Designing a minibinder against thermostable hemolysin

The target is thermostable hemolysin from Sphingomonas, possibly a single domain of it.

Target sequence: MQAAAVRQLIERRYAIVHGAVPAVEYPHFCVVDPGGRKGPSAALGFRVASTERLFLEDYLDDPIEAVVSSAFGRAIDRRRIVEIGAHASDRSRATIALWARTARHLDGVADVAVAVLTEPLRSMFARLGISILEICDADPSRLPNGAEKWGQYYDQSPRVCAGLIAPARPKLAGFDDGLVGICA

Starting binder sequence: MKEFFLHLFDVHDDLAEYFEENYPPEVIRKFLKLFERVLDKFHKIYMRNGSYSKKDLYKELDKEISKLLKSL

Backbone model:
């Protein structure tokens, strides 16, 4: 699965859903192809917080490890936090499979996933019984050129969220059965 | 519960493919929002009753899609 194909999927879906093309790139990605169509049907990017500043830290007054530690009521090392972003999907089947495979890949790599989640994604996780802590609104005024570059993205009530990876795995188990996917 | 989500996701994906093939992005976005409302409604029914009516689901979707198309 080529990084260019992943980028093209993300750009296409953001254009359709939000009317914009995102400027955020991630060094790692997960993809799912449910078959029958050429190219990936769902993708997301991720980065470990210890190696770089996170995109979503622009929405915060404090570093991510301080925010996450406060939210969970215990010290959480920045090295155990992963940011997930640039989520795009053609299909709901591919979406749930993507998150299932991503959770499996990241378990053991990190303890906490942080992401800016739109209302539809937050609702999907809630329906699956996955506990997600909502930290704050993703306020576009905190980004350079934020609202302008993201189109209608902010109409979907994006919020900075955090969740524990290990407890989410059993809630997602089996949704990626029979689907082709790669995390790199 | 997994079977409920897999069925709803299949229905979503069939309808989304139809809208993507026949309508511009702004209409696709409206469809995505209406499907979320229908999914939420039937998820609540399923959680309350342990089951749901596929016939009722299709009737609700027909109603909501007809409203969307009349508004264009």
């Amino acid at each position: 699965m080529q990084a260019a194909a992943v980028r093209q999927l993300i750009e296409r879906r953001y254009a359709i859903v939000h009317g914009a093309v995102p400027a955020v790139e991630y060094p790692h990605f997960c993809v799912v192809d449910p078959g029958g169509r050429k190219g990936p049907s769902a993708a997301l990017g991720f980065r470990v917080a210890s190696t770089e500043r996170l995109f979503l830290e622009d929405y915060l007054d404090d570093p991510i490890e301080a925010v996450v530690s406060s939210a969970f009521g215990r010290a959480i090392d920045r090295r155990r936090i992963v940011e997930i972003g640039a989520h795009a999907s053609d299909r709901s089947r591919a979406t749930i499979a993507l998150w299932a495979r991503t959770a499996r890949h990241l378990d053991g790599v990190a303890d906490v996933a942080v992401a800016v989640l739109t209302e539809p994604l937050r609702s999907m996780f809630a329906r699956l019984g996955i506990s997600i802590l909502e930290i704050c609104d993703a306020d576009p005024s905190r980004l350079p050129n934020g609202a302008e570059k993201w189109g209608q993205y902010y109409d979907q009530s994006p919020r900075v969220c955090a969740g524990l990876i290990a407890p989410a795995r059993p809630k997602l188990a089996g949704f990626d059965d029979g689907l082709v996917g790669i995390c790199a | 519960m997994k079977e409920f989500f897999l069925h709803l996701f299949d229905v979503h994906d069939d309808l989304a493919e139809y809208f993507e093939e026949n309508y511009p992005p702004e209409v696709i976005r409206k469809f995505l929002k209406l499907f979320e409302r229908v999914l939420d409604k039937f998820h609540k029914i399923y959680m309350r009753n342990g089951s749901y009516s596929k016939k009722d689901l299709y009737k609700e979707l027909d109603k909501e899609i007809s409203k969307l198309l009349k508004s264009l």

All structures and binding outcomes here are computer predictions, not measurements.

Q: What does E36Q do in the binder's second helix?

A: Predicted binding is essentially unchanged. Glu36 packs against target Pro120 and forms a salt bridge with target Arg127, whereas Gln36 only hydrogen bonds to Arg127. A neutral polar partner seems adequate here, but the starting sequence remains the working design.

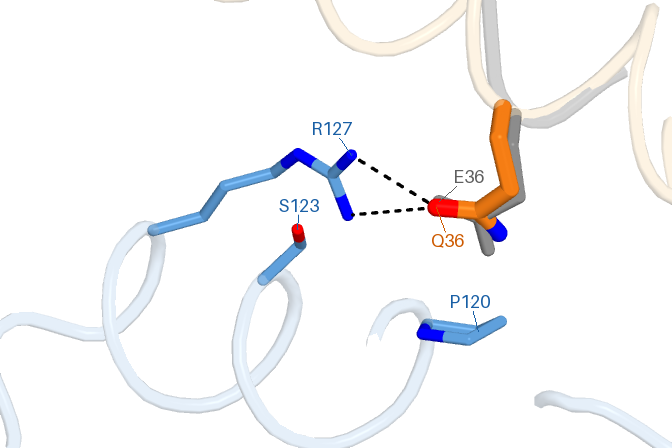
E36Q beside target Pro120, Ser123 and Arg127, with the old side chain gray, the new one orange and target residues blue. In every panel, a dashed line is a polar contact in that particular model; the discussion ignores those that don't recur across predictions.

Q: How does L6F/E20K, in the first helix, compare?

A: It ranks about level and is not kept. Phe6 lies against target Arg93 and Phe175, as leucine does. Lys20 turns a salt bridge with target Arg13 into a meeting of like charges, while binder Lys2 gains a bridge to target Asp177. Gains and losses may cancel.

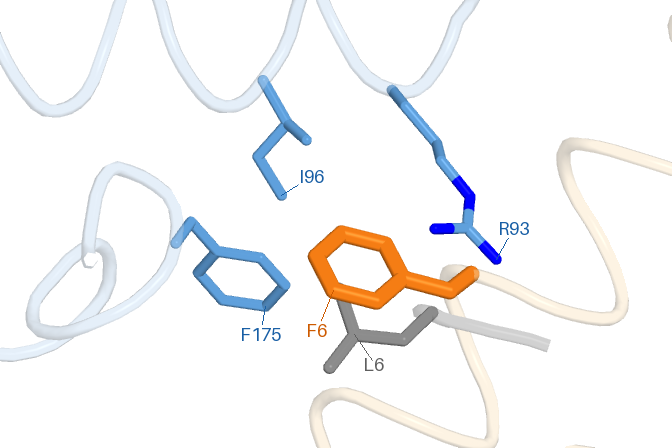
L6F with target Arg93, Ile96 and Phe175.

Q: What follows from E21K/E36D?

A: Computed binding hardly moves, so the working design stands. Neither Glu21 nor Lys21 makes lasting contact with the target. The shorter Asp36 gives up target Pro120 but still pairs with target Arg127.

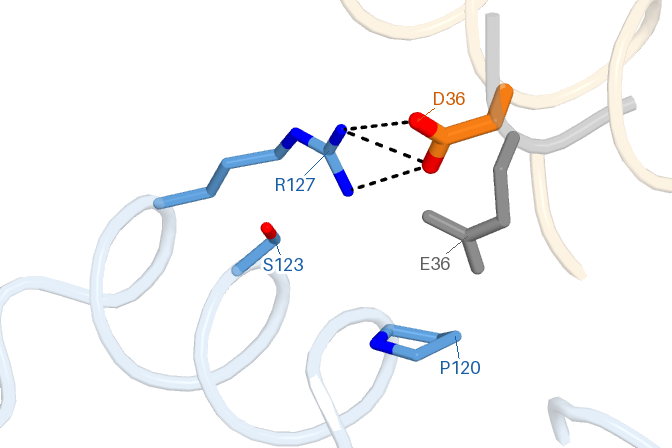
E36D with target Pro120, Ser123 and Arg127.

Q: What about L32R, in the second helix?

A: Predicted binding is much stronger, and this variant becomes the working design. Leu32 only grazes target Val17, while Arg32 hydrogen bonds to the backbone of target Asp90. Reaching this loop with a long hydrogen-bond donor apparently outweighs both the nearby positive charge of target Arg91 and the loss of binder contacts with target Arg13 and Ile16.

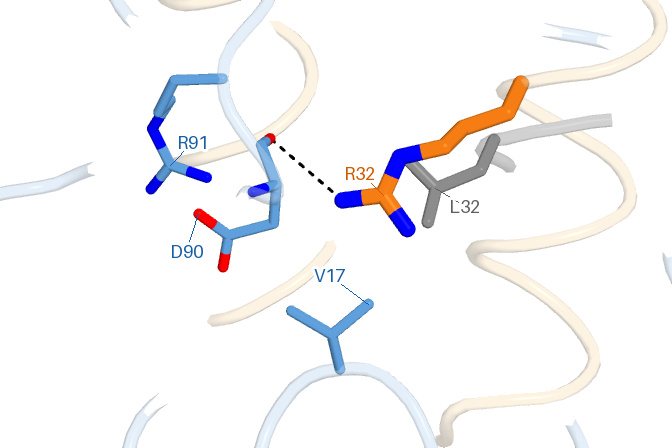
L32R with target Val17, Asp90 and Arg91.

Q: How does D40W fare, further along that helix?

A: It ranks far lower and is dropped. Asp40 forms a salt bridge with target Arg127, and with tryptophan there the binder cannot be placed reliably. Lost charge, added bulk or both could be responsible.

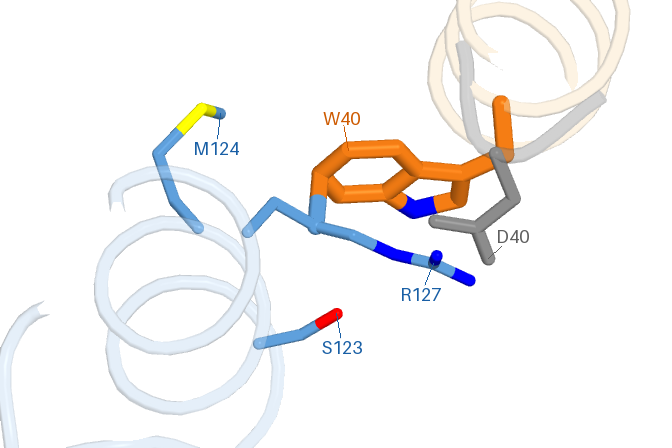
D40W with target Ser123, Met124 and Arg127.

Q: What is the effect of L6Q?

A: Computed binding goes down, so Leu6 stays. Glutamine rests on target Arg93 and Phe175 just as leucine does, and the contacts alone do not explain the decline.

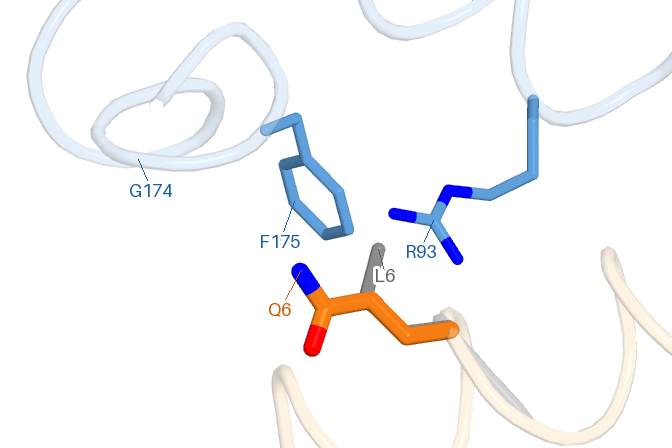
L6Q with target Arg93, Gly174 and Phe175.

Q: Where does L39Y rank?

A: It comes out far behind in the prediction and is set aside. Leu39 packs against target Arg127, but the tyrosine variant has no dependable pose. The larger, more rigid side chain may not fit there.

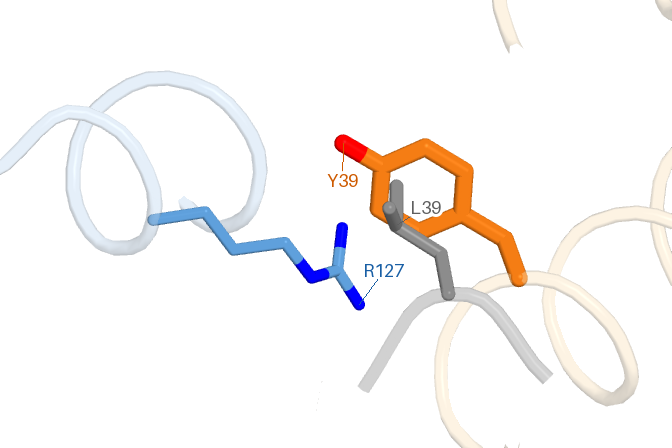
L39Y beside target Arg127.

Q: What happens with A16E, in the first helix?

A: This is a poorer predicted binder and is not carried forward. Ala16 just brushes target Arg91. Although glutamate could in principle pair with that arginine, it finds no stable partner, and binder Arg29 loses its hydrogen bond to target Gln152.

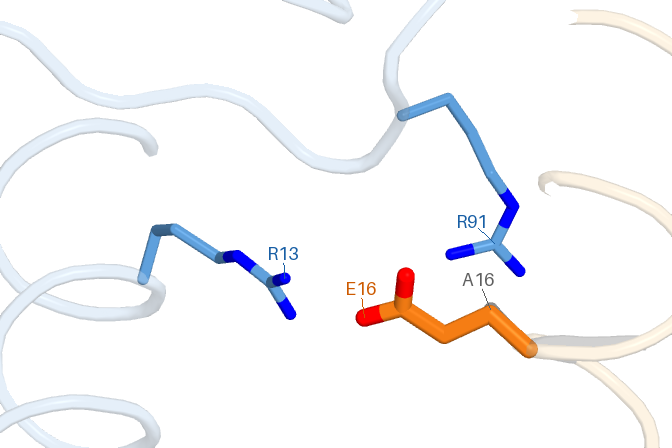
A16E with target Arg13 and Arg91.

Q: And E20N, a turn further on?

A: Predicted binding is much weaker, so Glu20 is retained. In the working design it bridges to target Arg91, despite sitting near target Asp90, whereas Asn20 holds no steady contact. Binder Asp13 picks up Arg91, but binder Glu36 loses its bridge to target Arg127. The acid at position 20 may help seat the whole binder now that Arg32 is present.

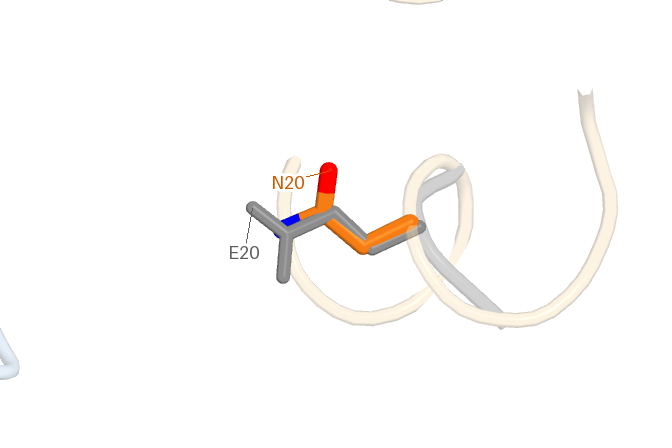
E20N with the old binder laid onto the new pose, where no target residue is close enough to draw.

Q: How does K2E/F9Y perform?

A: It ranks lower and is discarded. Glu2 keeps the contacts of Lys2 with target Gly174 and Phe175. Tyr9 keeps those of Phe9 with target Ser92 and Ile96, but leaves target Arg93. The pose shifts, and binder Asp13 loses its hydrogen bond to the Arg93 backbone. Either substitution could be the cause.

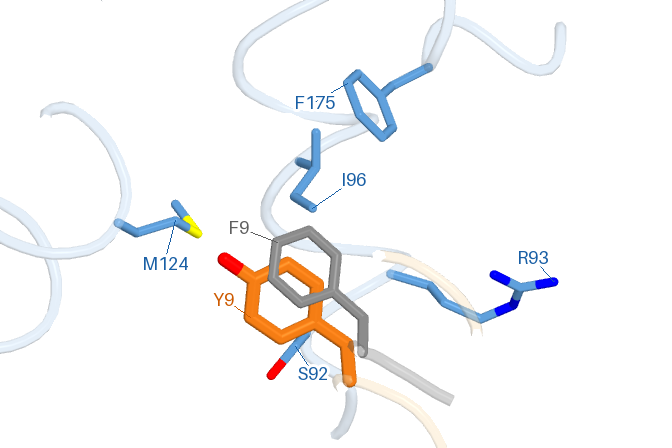
F9Y with target Ser92, Arg93, Ile96, Met124 and Phe175.

Q: What comes of D13W?

A: Computed binding falls sharply, and the variant is rejected. Asp13, in the first helix, lies against target Arg91 and hydrogen bonds to the backbone of target Ser92 and Arg93. Tryptophan yields no trustworthy pose. A small carboxylate suits backbone NH groups, and a bulky ring probably cannot stand in for it.

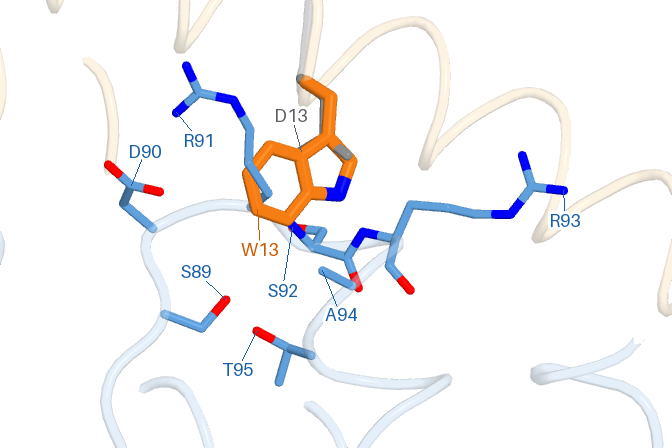
D13W laid onto the earlier design's pose, beside target residues Ser89 through Thr95.

Q: How does I28L/H43F, in the second helix, turn out?

A: It comes out ahead in the prediction and becomes the working design. Neither Ile28 nor Leu28 touches the target consistently at this stage. Phe43 loses the histidine's hydrogen bond to the backbone of target Arg127 but still packs against that residue. An aromatic face can suit arginine, though neither substitution is tested alone and the contacts show no clear gain.

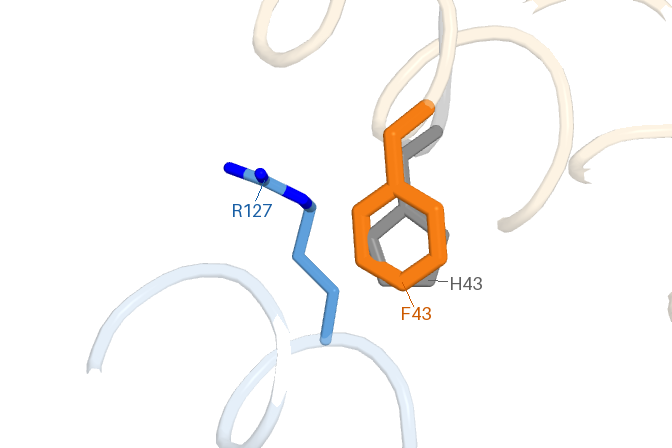
H43F beside target Arg127.

Q: What does E17K do in the first helix?

A: It ranks much lower, and Glu17 stays. The glutamate only skims target Lys38 and Arg91, and lysine makes no lasting contact. However, binder Glu20 loses its bridge to Arg91, and binder Arg32 stops packing on target Asp90. Reversing the charge beside this positive patch plausibly unsettles the neighbors.

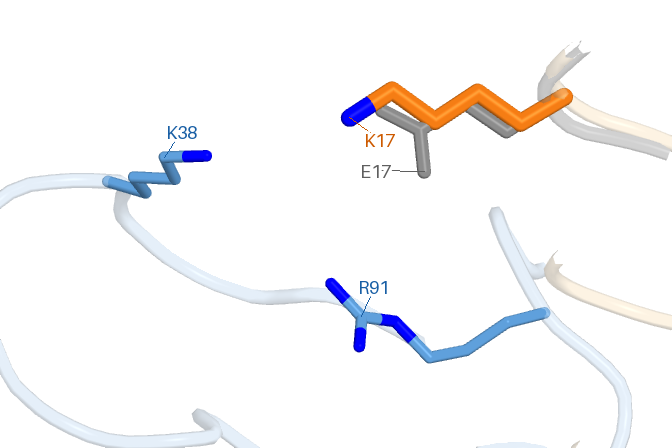
E17K with target Lys38 and Arg91.

Q: What is the result of D13E/E36L?

A: It is a far poorer predicted binder and is not kept. The substitutions lengthen the acid that grips the backbone of target Ser92 and Arg93, and remove the acid paired with target Arg127. No reliable pose emerges, and their effects cannot be separated.

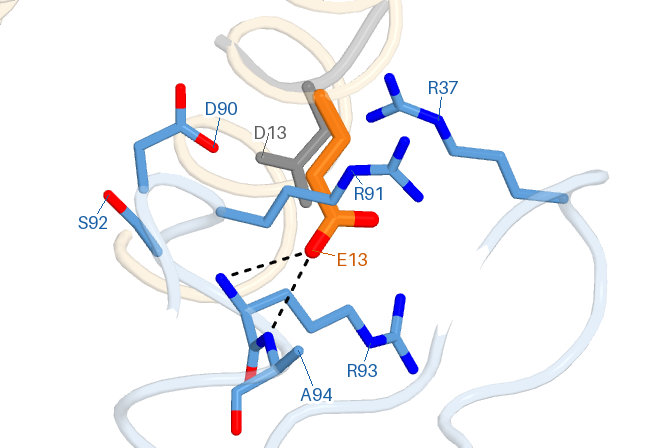
D13E with target Arg37 and residues Asp90 through Ala94.

Q: How does L6D compare?

A: Computed binding goes up, making this the working design. Asp6 gives up leucine's contact with target Phe175 but adds a salt bridge to target Arg93 while still packing against it. Binder Phe9 now reaches Phe175. Since neutral glutamine ranks lower here, the benefit likely comes from charge rather than polarity alone.

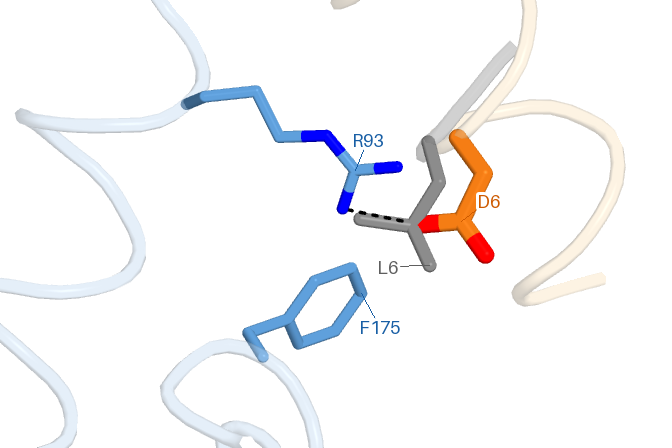
L6D with target Arg93 and Phe175.

Q: What happens with D10W/E36Q?

A: Predicted binding is far weaker, so the working design is unchanged. Asp10 bridges to target Arg37 and Arg93, and Glu36 to target Arg127, but without them the binder has no convincing placement. E36Q alone is tolerated in the starting design, which casts suspicion on D10W, although the background has since changed.

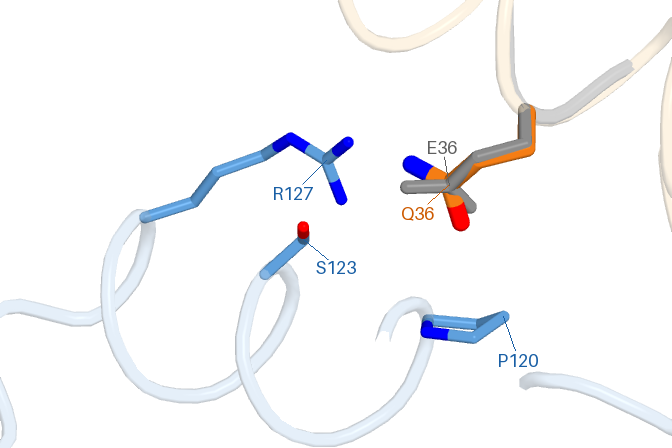
E36Q laid onto the earlier design's pose, with target Pro120, Ser123 and Arg127.

The best design overall carries L6D/I28L/L32R/H43F. It ranks far higher than the start, and its interface is predicted with confidence.

Final binder sequence: MKEFFDHLFDVHDDLAEYFEENYPPEVLRKFRKLFERVLDKFFKIYMRNGSYSKKDLYKELDKEISKLLKSL

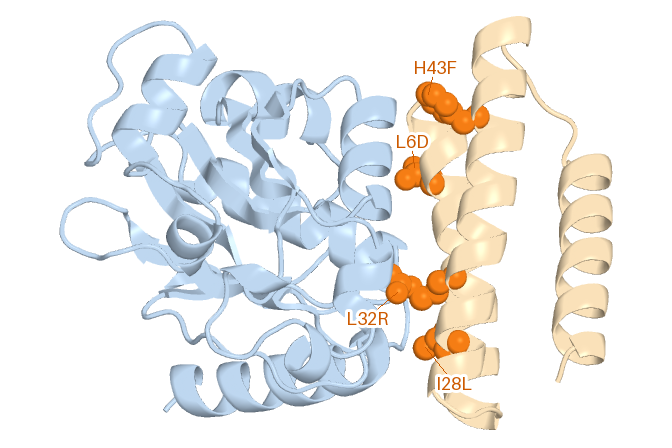
The final complex, with the target pale blue, the binder pale orange and side chains that differ from the start as orange spheres.

The predictions favor an acidic first helix facing this arginine-rich target. Binder Asp6 and Asp10 pair with target Arg93, Glu17 and Glu20 pair with target Arg91, and the short Asp13 holds the backbone of target Ser92 and Arg93. Binder Phe5 and Phe9 supply aromatic packing against target Leu128, Ile96 and Phe175, though Phe5 is never varied.

On the second helix, the predictions favor arginine at position 32, which in the final model hydrogen bonds to the backbone of target Ser89 and packs against target Asp90. Around target Arg127, they favor an acid at binder position 40, leucine at 39, an acid or possibly glutamine at 36, and tentatively phenylalanine at 43.

They argue against bulky aromatics at binder positions 13, 39, 40 and probably 10, lysine at 17, asparagine at 20 and glutamine at 6. Even an added acid is disfavored at position 16, where it finds no partner in the model.